Interviewer: The target is a bacterial DUF1857 domain-containing protein: MYALSHAIPVNPPGAEPALTREQVWRGLELKAENAMPFVDGMTQCDVDERSGNTLTRTITFRGTQHREKITLFAPVKVQFERLDGTGWIDNVIIESADGLLLTFTFGITFPGIAEGTAEEQAQGDNMRGAYTGAVAATLNRVRQMVRDGELA

The starting nanobody, numbered sequentially, is: EVQLLESGGGEVQPGGSLRLSCAASGFTFSDSAMSWYRQAPGKQREWVSVINSGGKIYYAESVKGRFTISRDNAKNTLYLQMSSLRAEDTAVYYCAKIETSIYDSPYTIKRYWGQGTLVTVKP

Designer: All structures and binding changes here come from a model's prediction of each variant's interface, not from measurement.

Interviewer: What does Ile102Ala/Thr108Glu do in the binder's CDR3 loop?

Designer: Ile102 rests against the target's Ile89, Met127, Ala130 and Tyr131, while Thr108 grazes its Phe61 and Thr64. The modelled interface improves, making this the working design. Ala102 keeps target Ala130 and Tyr131, and Glu108 hydrogen-bonds to target Gln123. Reduced crowding or the new bond could be responsible.

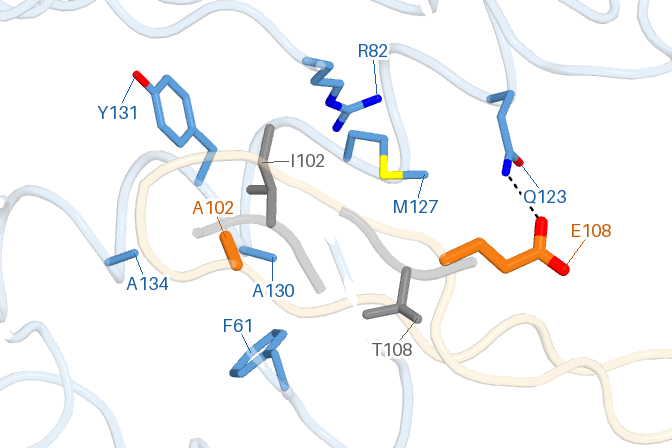
Ile102Ala/Thr108Glu near target Gln123, Ala130 and Tyr131, with old side chains gray, new ones orange and target residues blue. These views use one predicted model apiece and draw its polar contacts as dashes; only those that persist from model to model count as bonds in the text.

Interviewer: And Asn52Glu/Ala102His/Ile109Val?

Designer: Asn52, in CDR2, hydrogen-bonds to target Asp125, Ala102 meets target Ala130 and Tyr131, and Ile109 meets target Phe61 and Arg62. The modelled interface deteriorates sharply. His102 makes only glancing contacts, Glu52 shifts to target Asn126, and Val109 to target Phe110 and Gln123. Histidine may be too bulky, and Asp125 may repel glutamate.

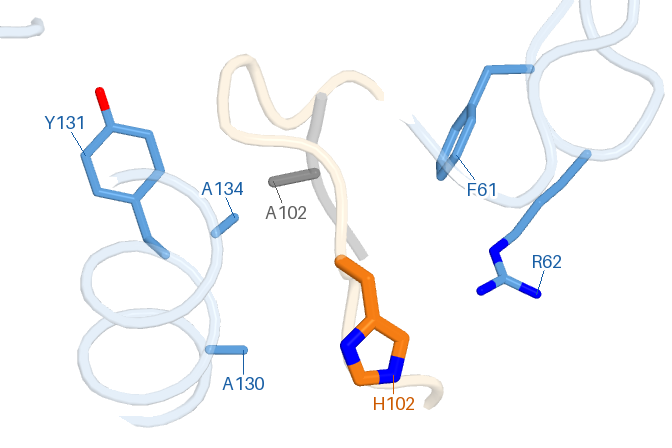
Ala102His near target Phe61, Ala130 and Tyr131.

Interviewer: What about Tyr103Phe/Ile109His?

Designer: Both old residues touch target Phe61, and Tyr103 also hydrogen-bonds to target Glu68. This comes out far behind in the prediction. Phe103 keeps its hydrophobic neighbors but lacks the hydroxyl for that bond, and His109 finds no stable partner. Either loss could matter.

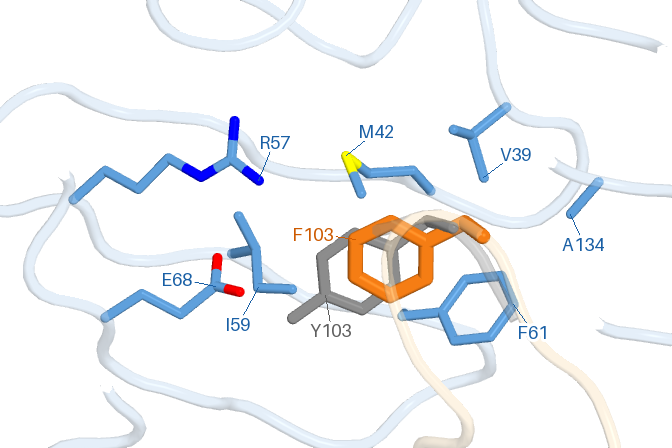
Tyr103Phe among target Val39, Met42, Phe61 and Glu68.

Interviewer: How does Tyr58Phe/Asp104Tyr/Glu108Gln fare?

Designer: CDR2's Tyr58 lies along the target helix bearing Gln123, Glu108's partner. Asp104 forms salt bridges with target Lys31 and Arg57. This candidate is expected to be a much weaker binder. The model cannot place it reliably, so contacts cannot explain why.

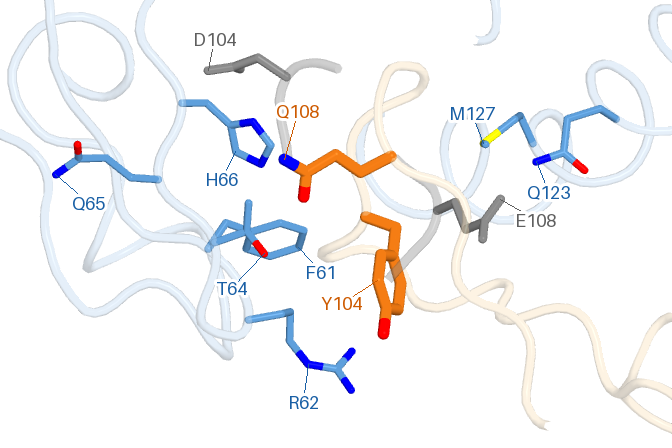
Asp104Tyr/Glu108Gln laid onto the working design's pose, near target Phe61, Arg62 and Gln123.

Interviewer: What happens with Asp104Glu/Ser105Leu?

Designer: Asp104 holds those salt bridges, and Ser105 hydrogen-bonds to target Arg82. The pair is expected to hurt. Glu104 keeps both bridges, and Leu105 trades the hydrogen bond for broader packing, including target Phe80 and Trp88. Binder Glu99 loses its salt bridge to target Arg62, which may contribute.

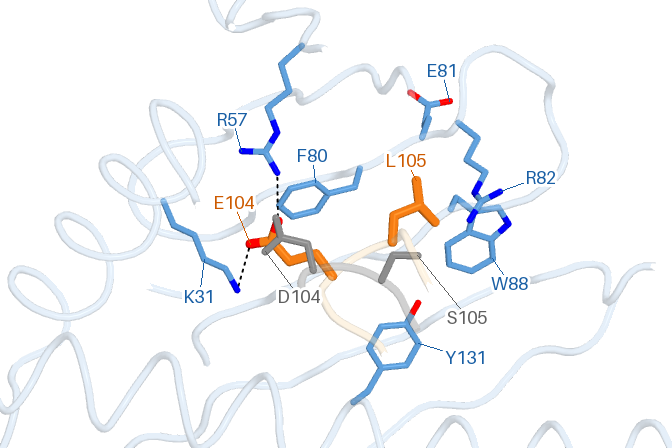
Asp104Glu/Ser105Leu near target Lys31, Arg57, Phe80 and Arg82.

Interviewer: And Ala33Leu/Ser101Gln/Asp104Glu?

Designer: Ala33, in CDR1, brushes target Asn126, Ser101 touches target Phe61, and Asp104 has its bridges. The candidate falls behind in the prediction. Leu33 presses on Asn126, Gln101 adds target Arg62, and the bridges survive. The cost may lie in binder Asn52 losing its bond to target Asp125.

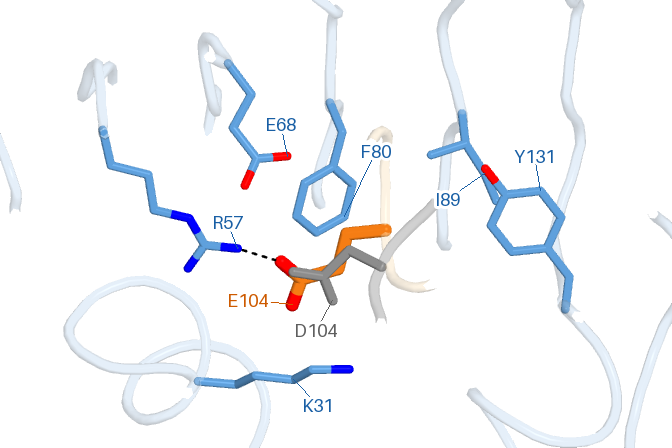
Asp104Glu beside target Lys31, Arg57 and Tyr131.

Interviewer: What of Ser101Phe/Ala102Lys?

Designer: Ser101 sits against target Phe61, and Ala102 against target Ala130 and Tyr131. The modelled interface deteriorates. Phe101 adds target Arg62, but Lys102 leaves alanine's partners for target Ala134, suggesting that a long side chain fits poorly.

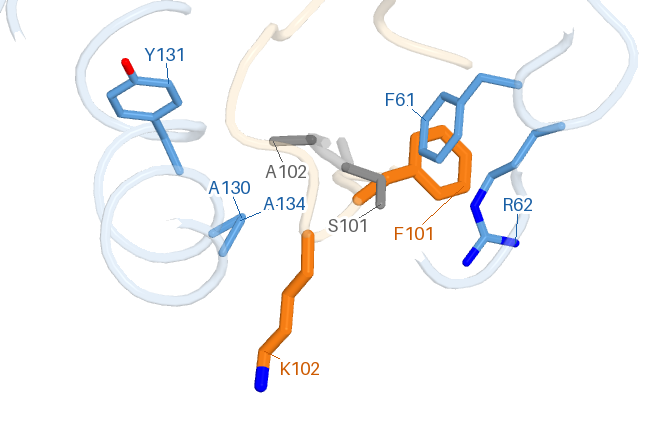
Ser101Phe/Ala102Lys near target Phe61, Arg62 and Ala134.

Interviewer: How about Val50Leu/Tyr58His/Ala102Thr?

Designer: CDR2's Val50 skims target Ala122, Tyr58 covers target Gln121, Ala122 and Asp125, and Ala102 sits as before. A weaker binder is expected. Leu50 reaches target Asn126 and Thr102 hydrogen-bonds to target Tyr131, but His58 loses Asp125. That loss, with the broken salt bridge of binder Glu99, may outweigh the gains.

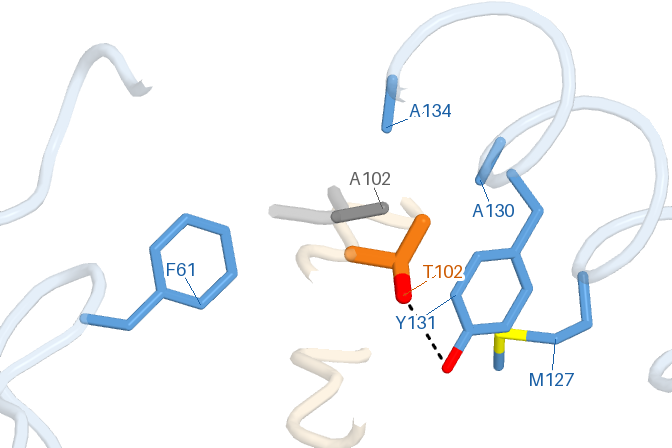
Ala102Thr beside target Met127, Ala130 and Tyr131.

Interviewer: What does Thr100Leu/Ile109Trp do?

Designer: Thr100 hydrogen-bonds to target Asn126's backbone, and Ile109 leans on target Phe61 and Arg62. These edits are expected to hurt badly. Leu100 still packs but loses the bond, while Trp109 moves to target Phe110. Binder position 100 may need a hydrogen-bonding side chain.

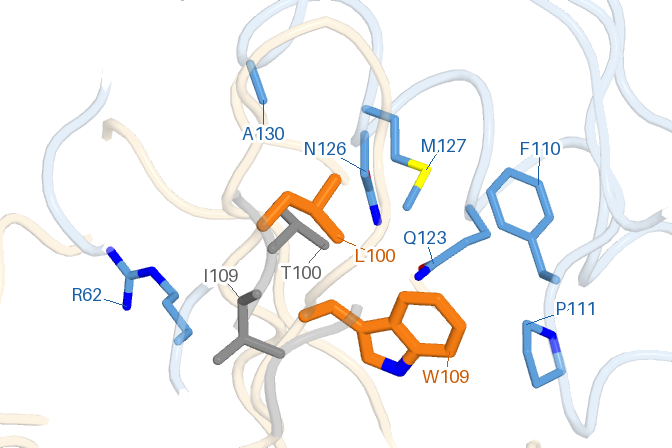
Thr100Leu/Ile109Trp near target Phe110, Asn126 and Met127.

Interviewer: And Ala33Tyr/Thr100Tyr/Pro106Val?

Designer: Ala33 and Thr100 adjoin target Asn126, while Pro106 contacts the target's Arg82, Phe106, Ile108, Met127 and Tyr131. This comes out ahead in the prediction and becomes the working design. Tyr33 rests on Asn126, Tyr100 hydrogen-bonds to target Gln123 and Asn126, and Val106 moves to target His66. The tyrosines plausibly cover the helix better, though no edit is isolated.

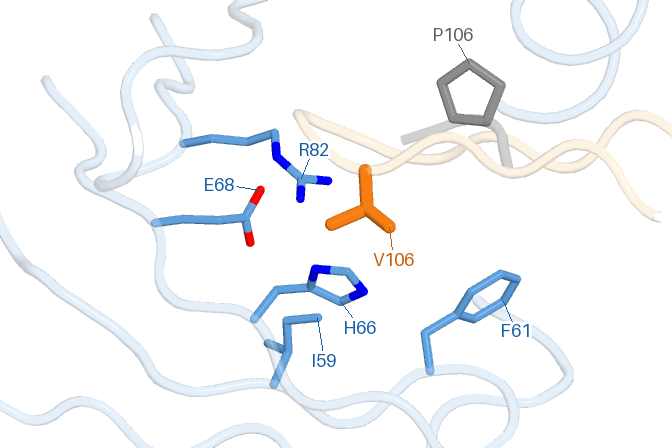
Pro106Val near target Phe61, His66 and Glu68, with the old binder laid onto the new pose.

Interviewer: Where does Tyr58Phe/Ile98Phe/Tyr100His land?

Designer: Tyr58 now hydrogen-bonds to target Asp125, Ile98 grazes target Gln123, and Tyr100 grips the same helix. It lands far behind in the prediction. Phe58 loses the bond, Phe98 hardly engages, and His100 keeps its hydrogen bonds but packs less against Gln123. The missing hydroxyl at 58 and smaller ring at 100 may both count.

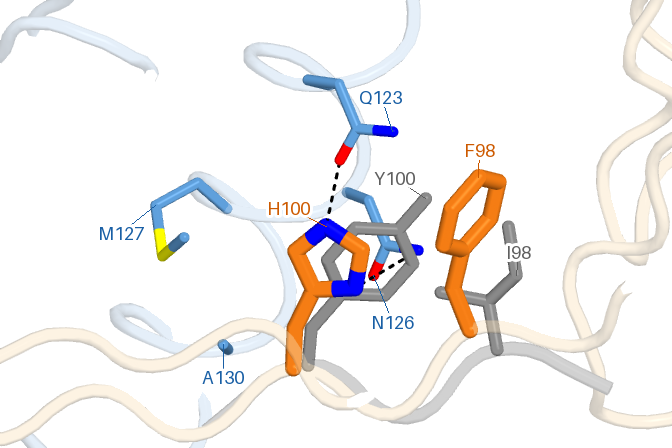
Ile98Phe/Tyr100His near target Gln123, Asn126 and Met127.

Interviewer: What about Tyr100Lys/Ser105Ile/Tyr107Pro?

Designer: Tyr100 bonds to target Gln123 and Asn126, Ser105 to target Glu68, and Tyr107 to the backbone of target Thr86 and Thr109. The modelled interface deteriorates greatly. Ile105 lies against target Phe80 and Trp88, and Pro107 against target Ile108 and Met127, but Lys100 has no lasting contact. Losing that hold on the helix is a plausible cause.

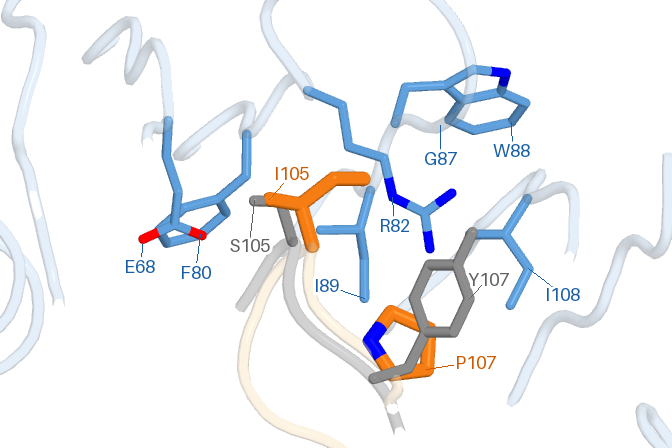
Ser105Ile/Tyr107Pro near target Phe80, Arg82, Trp88 and Ile108.

Interviewer: And Tyr100Thr/Ala102Val?

Designer: Tyr100 covers target Gln123, Asn126 and Met127, and Ala102 meets target Ala130 and Tyr131. This is expected to bind more weakly. Thr100 bonds to Gln123 and Asn126 without packing against them, and Val102 adds Met127. Hydrogen bonds alone may not replace the ring.

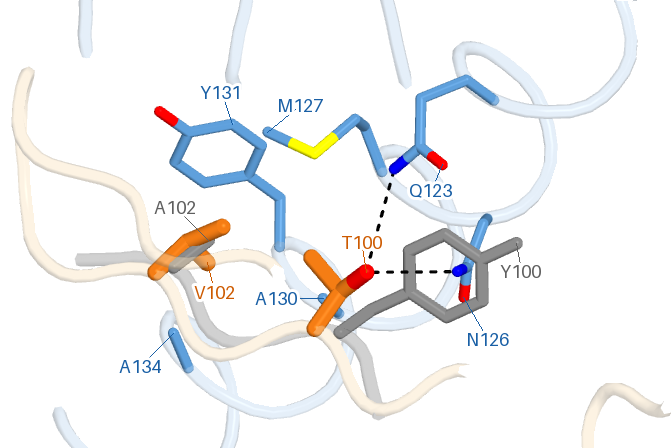
Tyr100Thr/Ala102Val along target Gln123, Asn126, Met127 and Tyr131.

Interviewer: How does Tyr100Leu/Asp104Leu do?

Designer: Tyr100 has its helix bonds, and Asp104 pairs with target Lys31 and Arg57. The prediction puts it far behind. Both leucines still touch the target, but those bonds and salt bridges vanish, suggesting that packing cannot substitute for polar partners here.

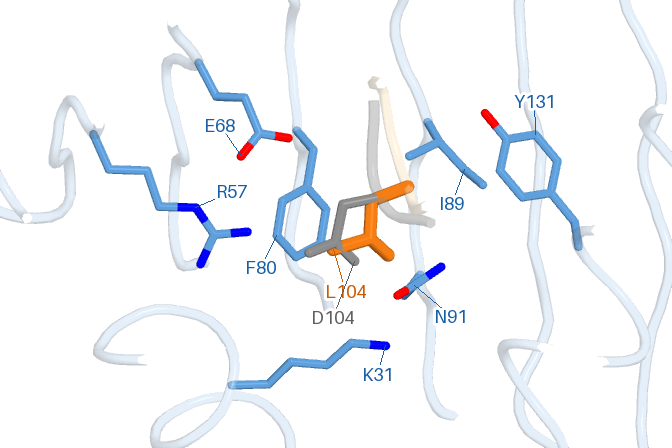
Asp104Leu near target Lys31, Arg57, Phe80 and Ile89.

Interviewer: What comes of Tyr33Trp/Glu99Trp?

Designer: Tyr33 touches target Asn126, and Glu99 forms a salt bridge with target Arg62. The edits are expected to hurt considerably. Trp33 adds target Asp125, while Trp99 merely lies against Arg62. The lost charge pair may be the reason.

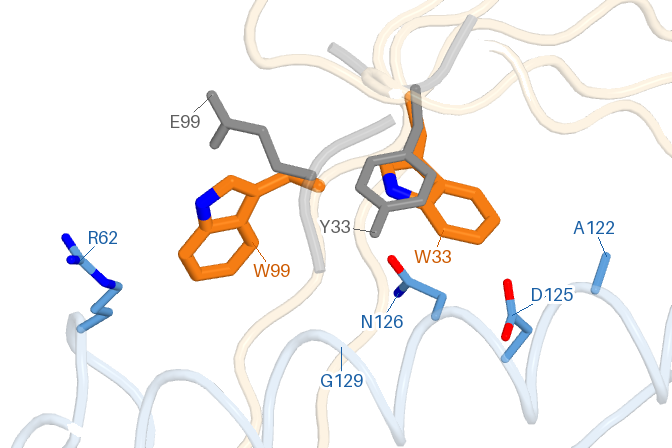
Tyr33Trp/Glu99Trp near target Arg62, Asp125 and Asn126.

Interviewer: And Lys56His/Ala102Met/Asp104Asn?

Designer: CDR2's Lys56 just reaches target Asp125, Ala102 meets target Ala130 and Tyr131, and Asp104 holds its bridges. The modelled interface deteriorates. His56 has no firm partner, Met102 extends to target Phe106, and Asn104 retains only target Phe80. Removing the negative charge probably contributes.

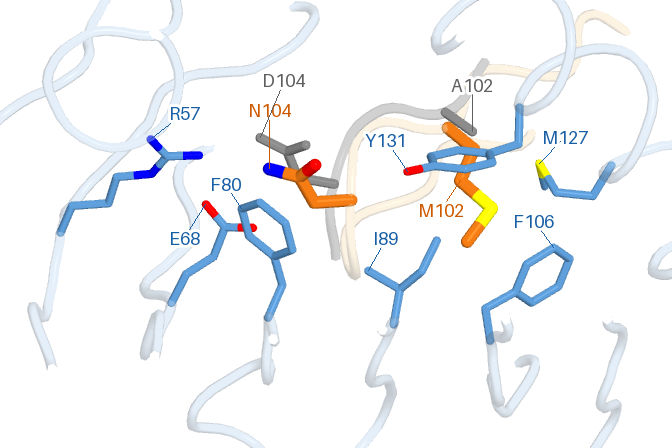
Ala102Met/Asp104Asn near target Arg57, Phe80, Phe106 and Tyr131.

Interviewer: What about Asp104Glu/Ser105Ile/Tyr107Pro?

Designer: Asp104 pairs with target Lys31 and Arg57, Ser105 bonds to target Glu68, and Tyr107 to the target's backbone. The modelled interface improves, and these edits join the working design. Glu104 keeps the Lys31 bridge and bonds to target Asn91, while binder Tyr103 picks up Arg57 and Glu68. Ile105 lies across target Phe80 and Trp88, and Pro107 against target Ile108, Phe110 and Met127. Each edit also appears in a losing candidate, so the benefit seems to depend on combining them, keeping binder Tyr100, or both.

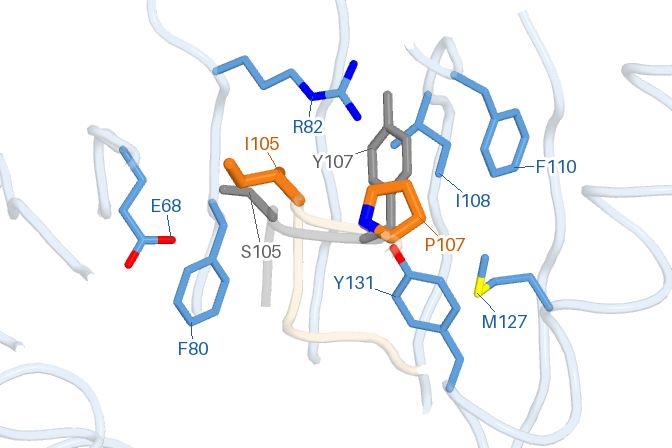
Ser105Ile/Tyr107Pro near target Phe80, Arg82, Phe110 and Met127.

Interviewer: Which design leads overall?

Designer: That one, which is expected to be a much stronger binder than the start. It carries Ala33Tyr/Thr100Tyr/Ile102Ala/Asp104Glu/Ser105Ile/Pro106Val/Tyr107Pro/Thr108Glu: EVQLLESGGGEVQPGGSLRLSCAASGFTFSDSYMSWYRQAPGKQREWVSVINSGGKIYYAESVKGRFTISRDNAKNTLYLQMSSLRAEDTAVYYCAKIEYSAYEIVPEIKRYWGQGTLVTVKP

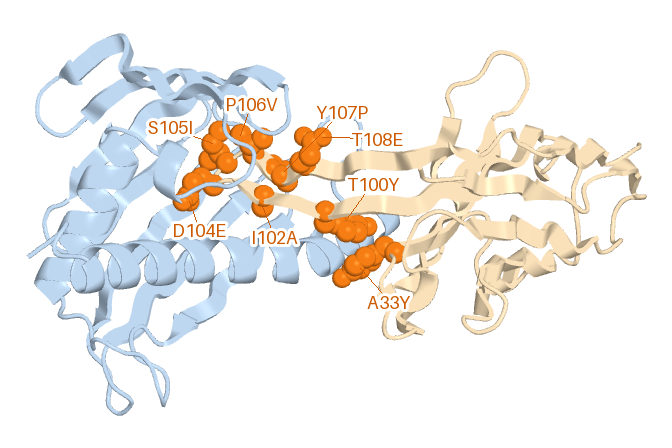
The final complex, with the target pale blue, the binder pale orange and side chains changed from the start as orange spheres.

Interviewer: What does this target want from a binder?

Designer: The predictions favor an interface carried by CDR3, although grouped edits leave each preference an inference. Tyrosine at binder position 100 both covers and hydrogen-bonds to target Gln123 and Asn126, and a small alanine at 102 fits against target Ala130 and Tyr131. Binder Tyr103 offers a ring to the target's Val39, Met42, Ile59 and Phe61, and a hydroxyl to its Arg57 and Glu68. An acid at binder 104 pairs with target Lys31, followed by nonpolar side chains at 105 to 107 and 109. Outside that loop, the binder's Tyr33, Tyr58 and framework Trp47 line the target helix from Ala118 to Asn126.

The predictions disfavor candidates that enlarge binder position 102, remove the charge at 99 or 104, or replace Tyr58, Tyr100, Tyr103 or Ile109. Extra hydrophobic contact is generally a poor trade here when it leaves the target's charged and polar groups without partners.